Interviewer: The site on this Seven-in-absentia protein TRAF-like domain-containing protein, from Mesangiospermae, combines an exposed strand edge, greasy side chains and a cluster of arginines. How does a 94-residue minibinder satisfy all three?

The target is: MHTGCTFNHRYVKSNPREVENATWMLTVFNYFGQCFCLHFEAFQLGIAPVYMEFLRFMCDENDARNYSCSLEVGANGRKLMWEGTPRSIRDSHRKVRDSHDGLIIQRNMALFFSGGDKKELKLRVTGRIWKEQQNPEAGVCIPNLCS

The starting binder is: GRVYPLRVLAFDRDGRALYELDERLRPDGSSDVTERADPDVTASPADGVSHVVVVDAPLSDPVRDRISRSIERVWRRASRREDVRLDVEFSAVR

The predicted pose of the binder on its target:
């Protein structure tokens, strides 16, 4: 018994070093009568360049803790996964980054998932959002998020 | 100066537009905003996903946060939260 929204986010970028602190992608989608915002950002975590995918939603105070989500990226026999709850849209981007509340991918791992060619970044992130106690929704496929 | 056009629309389950926000953001996070209730706008195709915005440019945190605030503002102004679908258009052309 598995219900929820399933989505795929694909990011493709040539010359990834040029946008390490600037890459930003936003997907807005509706599910469970709510609006969710999926973010993809690049930044430095200490000395390590990283990519972070995280999820926020339009808070209603009564709905804040009813959702679970997972984010997964992988290729070439390796996988990373994050599972948690979405954050409020009112939390700043910096607050989410500083709390590390999302899927964090070091640049070298992102390149490995992209096939090892250091000239191009190609990531496919698969995500899910669900509400266990209500279990009414079938999964929803989100179109590929590619450039 | 650099300007980032942002447009956020809210639709009900019947495809009727409930609210529209047009915004021209500047790099420091300031903006010029126009809002309209019940705009005469053609609905986007319905599915479980509203919109994808891709940016390959440096955006400041004030701009990123302003986009998020504008999305939230439209959602809350539409007032029919369980039936509201948002569409977002944003461009950060180099």

Designer: Its fourth strand pairs with the target's strand from W24 to V28, while its helix lies across target M58, I89, R90 and H93. All structures and effects on binding here are a model's predictions, presumably reasonable guesses, but not measurements.

Interviewer: Every swap is in the binder, and each design is compared with the running best. What does S50Y/D61Q/L86V do?

Designer: Predicted affinity is about level, so the start remains the running best. Y50 keeps the backbone hydrogen bond to target V28, and V86, on the fifth strand, adds contact with target V28, N30 and M58. In the helix, Q61 rests against target R94 but gives up the salt bridge to R97. Gains and losses may cancel.

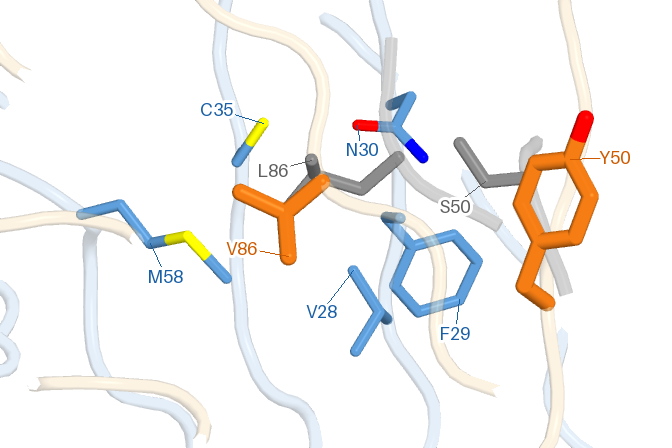
L86V and S50Y near target V28, N30, C35 and M58, with old side chains gray, new ones orange and target residues blue. Only one of the repeated predictions is pictured each time, with dashes for its possible hydrogen bonds; the discussion ignores those that don't recur across predictions.

Interviewer: And R64G/D65N, in the helix?

Designer: It is predicted to impair binding severely, and no reliable pose emerges. R64 lay against target W24 and H93 and paired with E41, while D65 hydrogen-bonded to H93. Glycine removes that side chain and tends to loosen helices, and asparagine drops a charge, so either could contribute.

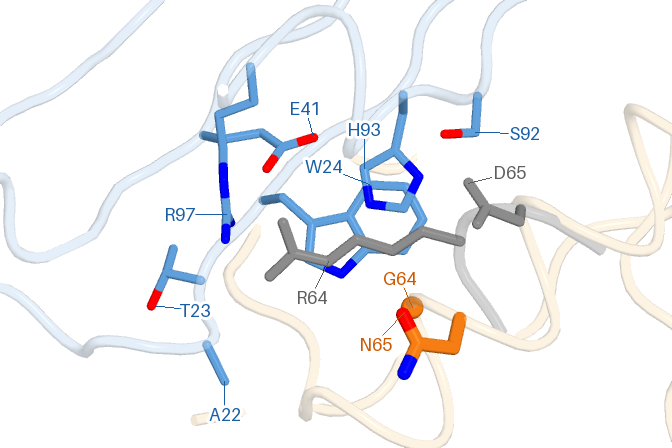
R64G and D65N near target W24, E41, H93 and R97.

Interviewer: What about D65F/E72I/R81Q?

Designer: The calculation strongly disfavors it and cannot place the binder confidently. Hydrophobic residues replace two helix acids, forfeiting D65's side-chain hydrogen bonding to target H93 and E72's salt bridge to target R90. That probably matters more than R81, which only grazed target G33.

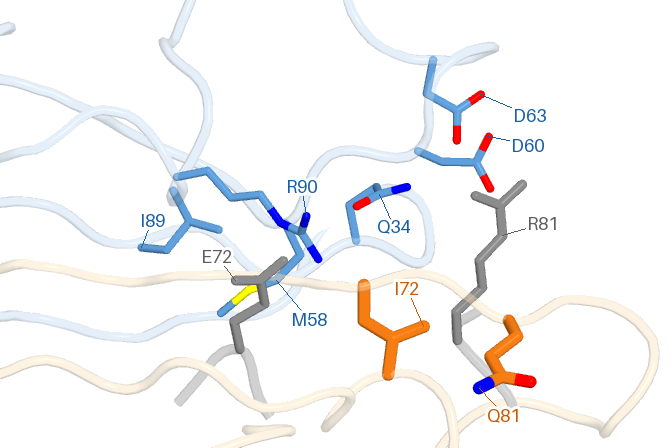
E72I and R81Q, overlaid on the earlier pose, near target Q34, M58, I89 and R90.

Interviewer: How does G48D/E82D/L86P fare?

Designer: It underperforms badly in silico, with no dependable pose. Loop residues G48 and E82 hardly reached the target, whereas L86 sat against target C35. Proline lacks a backbone NH and may disrupt the fifth strand, though it is not tested alone.

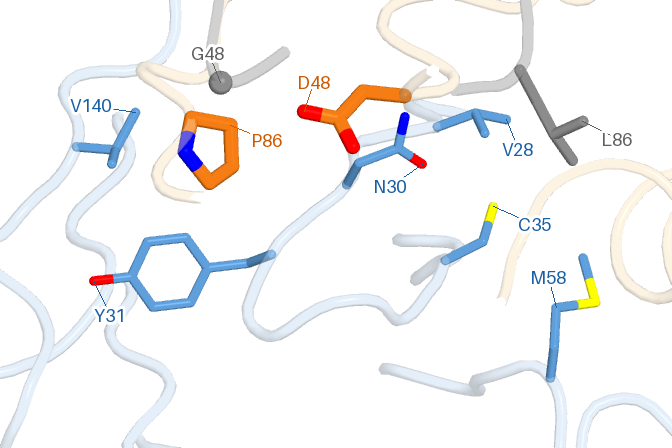
L86P and G48D, overlaid on the earlier pose, near target V28, N30 and C35.

Interviewer: Take D56W/A57S/F90L.

Designer: Predicted affinity falls steeply, and the placement is uncertain. Tryptophan cannot replace the fourth-strand salt bridge from D56 to target K13, and leucine offers less surface than F90 laid against target W24. Loop residue A57 only brushed target A22.

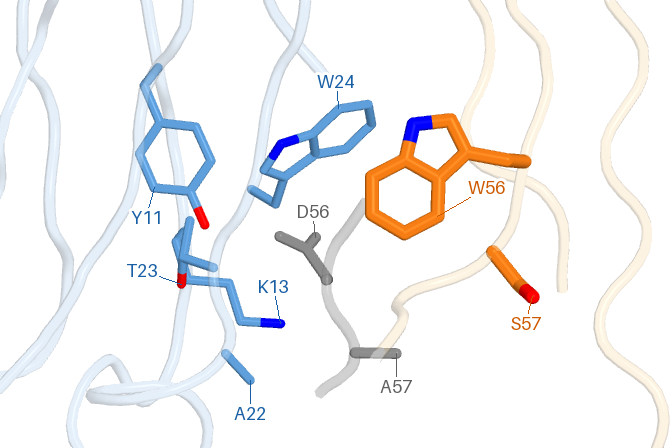
D56W and A57S, overlaid on the earlier pose, near target K13, A22 and W24.

Interviewer: What happens with E82L/F90V?

Designer: It is far inferior by the score and has no trustworthy pose. E82 was peripheral, near target G33, so I suspect the loss of the fifth strand's aromatic ring against target W24. An effect of L82 cannot be excluded.

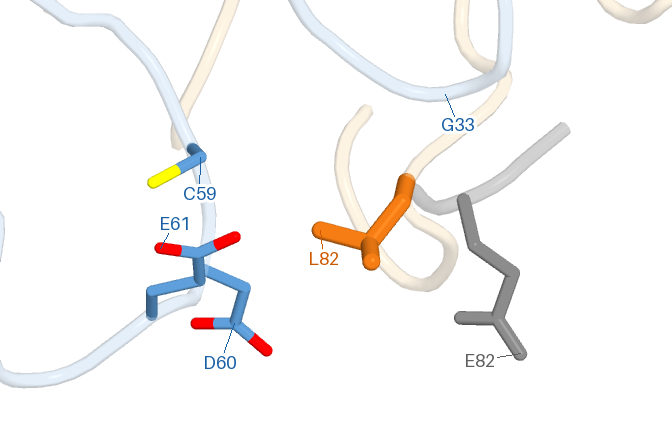
E82L near target G33, C59 and D60.

Interviewer: And two leucines in the helix, I67L/E72L?

Designer: The design is heavily disfavored by the calculation, which finds no convincing pose. I67 touched target W24, and leucine reshapes that contact. E72 lay along target M58 and I89 while pairing with R90; leucine can supply the grease but not the charge.

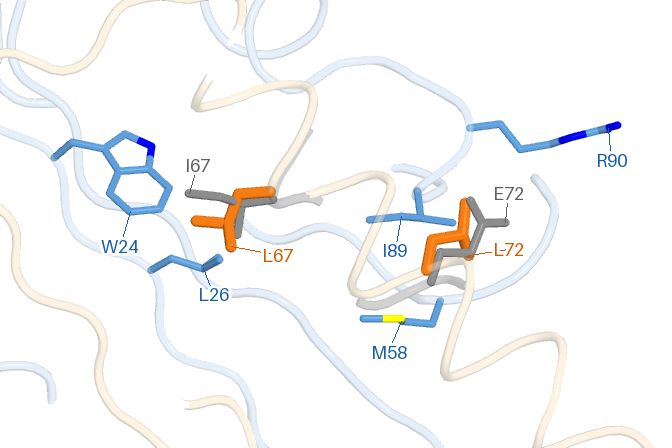
E72L and I67L near target W24, M58, I89 and R90.

Interviewer: What of P58L/I67V/E72P?

Designer: It is predicted to impair binding greatly, leaving the pose unresolved. P58 was a marginal loop contact with target A22, and valine shortens I67's reach toward target W24. Proline at 72 removes the acid facing target R90 and probably kinks the helix.

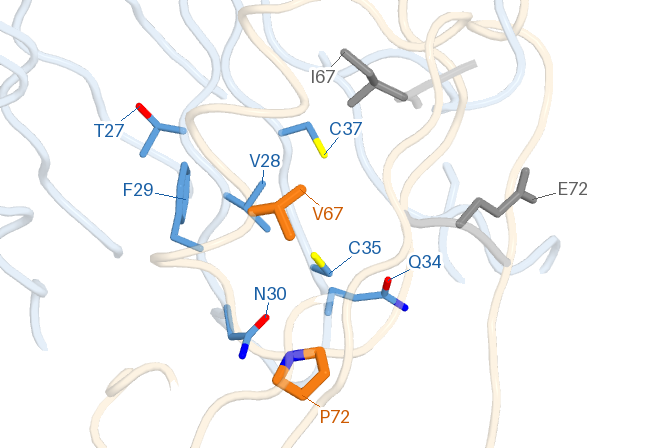
E72P and I67V, overlaid on the earlier pose, with target V28, F29, C35 and C37.

Interviewer: How about E72Q/F90V?

Designer: Predicted affinity falls sharply. Q72 still touches target I89 but loses M58 and the salt bridge to R90. V90 makes no lasting target contact, and binder S68 leaves target I89. Glutamine is close to glutamate in size, which hints that charge matters, but the lost ring could also explain the result.

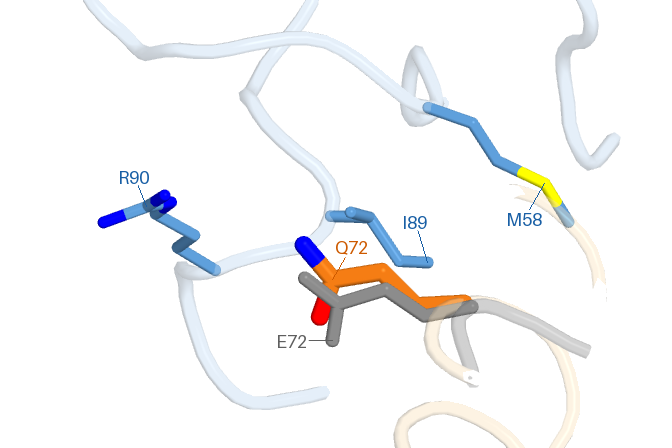
E72Q near target M58, I89 and R90.

Interviewer: What does V55M/D61H/R64F give?

Designer: It underperforms in silico. The pose shifts, and although M55 and F64 both touch target W24, position 55 loses its backbone hydrogen bond there. Salt bridges to target K13, E41 and R97 disappear. Binder D65 gains one to target R94, apparently too little compensation.

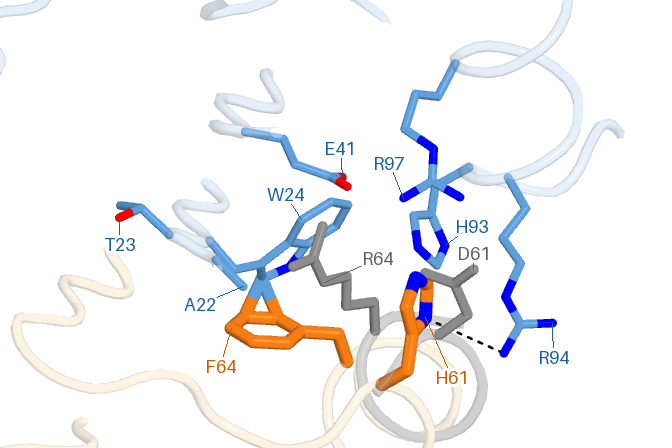
R64F and D61H near target W24, E41, R94 and R97.

Interviewer: And L59E/E72K?

Designer: This is much inferior by the score, with no credible pose. Glutamate puts a charge where loop residue L59 covered target W24, and lysine sets a positive charge opposite target R90. Both look like chemical mismatches.

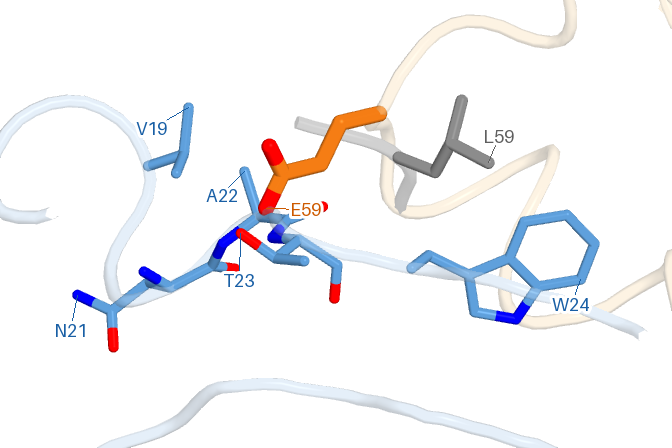
L59E, overlaid on the earlier pose, near target A22, T23 and W24.

Interviewer: Where does L9R/V49P/S68D land?

Designer: It is predicted to improve binding and becomes the running best. In the helix, S68's hydrogen bond to target R56 becomes a salt bridge from D68, which also hydrogen-bonds to the backbone of target H93. The pose shifts: binder D65 pairs with target R94, while the bridges to R97 and E41 go. Loop residue 49 trades target F29 for a light touch on N30 and Y31, and first-strand position 9 stays off the interface. D68 is the likeliest contributor, though nothing isolates it.

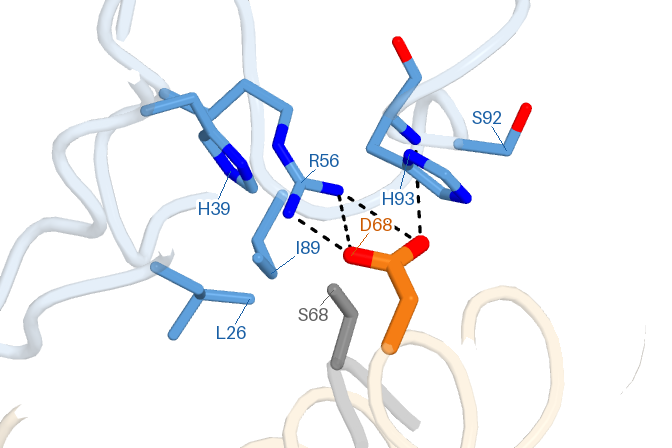
S68D near target R56, I89 and H93.

Interviewer: On that background, what does D68N/I71R/R85E do?

Designer: The calculation disfavors it strongly and settles on no firm pose. Asparagine cannot keep the salt bridge to target R56, and arginine brings a charge where helix residue I71 met target L26. The fifth strand's R85, which lay against target N30, also reverses charge. Any of these could be responsible.

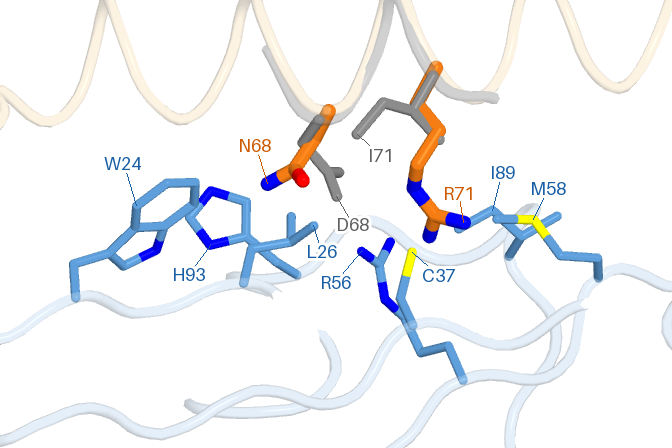
I71R and D68N, overlaid on the earlier pose, near target L26, R56 and H93.

Interviewer: What about D61E/R76Q?

Designer: It outperforms the running best in silico and takes its place. D61 paired with target R94, while the longer E61 reaches both R94 and R97. Q76 removes a positive charge from the helix near target R90, plausibly easing repulsion. Binder V52 also gains a backbone hydrogen bond to target V28, though I67 and I71 lose their contacts with target W24 and L26. The two swaps' effects cannot be separated.

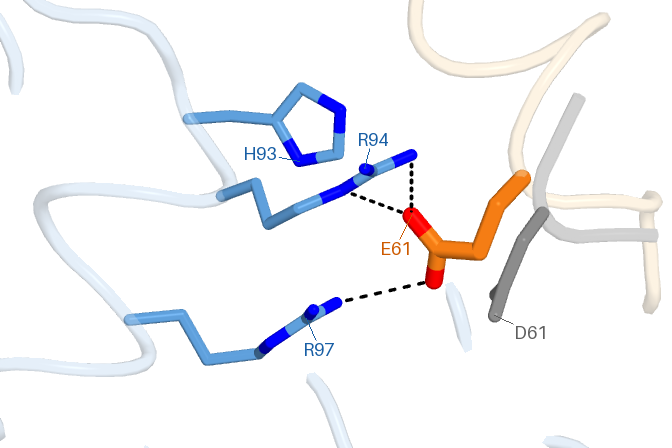
D61E near target H93, R94 and R97.

Interviewer: From there, P58G/L59F/E61Y?

Designer: Predicted affinity falls a long way. G58 and F59 let go of target A22 and W24. Y61 lies against target H93 and R94 and hydrogen-bonds to R97, but forms no salt bridge. The strand pairing also slips, with binder S50 moving from target N30 to V28, which suggests the loop and the acid help hold the pose.

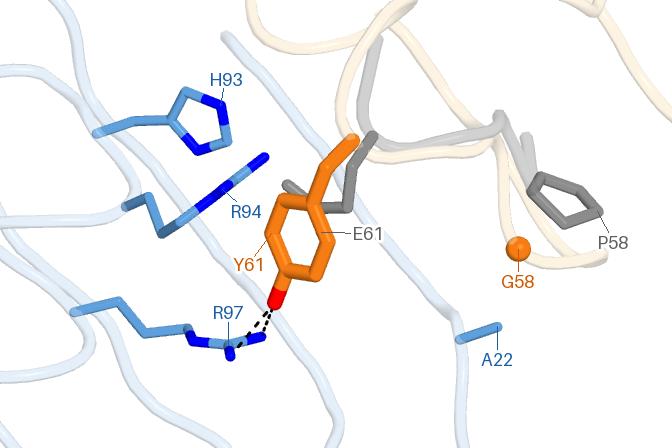
E61Y and P58G near target A22, H93, R94 and R97.

Interviewer: And S50I/E61D/V88Y?

Designer: It is far inferior by the score, and the binder has no secure placement. S50 bonded to target N30 through its backbone, and V88 only skimmed target V28. Aspartate at 61 shortens the reach to the arginines, but earlier designs docked with it. Crowding by I50 or Y88 is possible, though the contacts do not explain so large a drop.

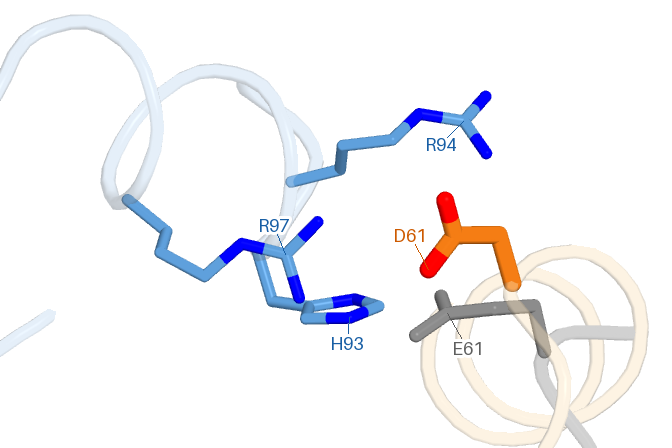
E61D near target H93, R94 and R97.

Interviewer: Which design is best overall?

Designer: The one carrying L9R/V49P/D61E/S68D/R76Q, which is far superior to the start by the score and has a confidently predicted interface.

Its sequence is: GRVYPLRVRAFDRDGRALYELDERLRPDGSSDVTERADPDVTASPADGPSHVVVVDAPLSEPVRDRIDRSIERVWQRASRREDVRLDVEFSAVR

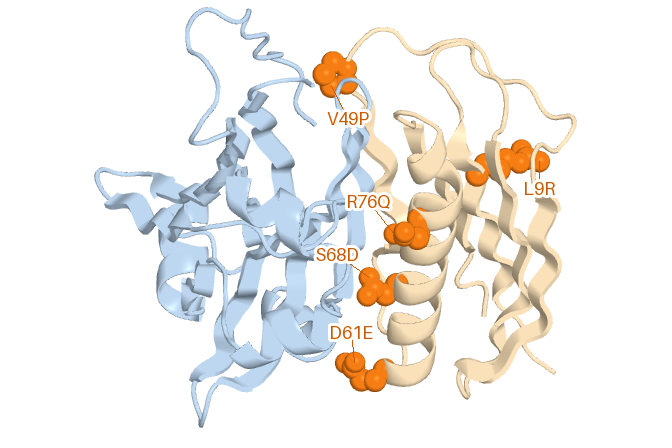
The final complex, with the target pale blue, the binder pale orange and side chains that differ from the start as orange spheres.

Interviewer: So what does this target want from a binder?

Designer: The predictions favor a strand paired along its edge, with binder S50 to A57 making backbone hydrogen bonds to target N30, V28, L26 and W24, and D56 meeting target K13. They favor acids along the helix: E61 for target R94 and R97, D65 for H93 and R94, D68 for R56, and E72 for R90, with neutral Q76 nearby. Nonpolar surface completes the fit, with binder V55, L59 and the stem of R64 on target W24, and binder W75 and L86 on target M58.

They disfavor designs that remove the acid at binder position 72, shrink F90, put charges at 59 or 71, or place proline or glycine within the helix, or proline in the fifth strand. Since swaps always come in groups, each single-position preference remains an inference.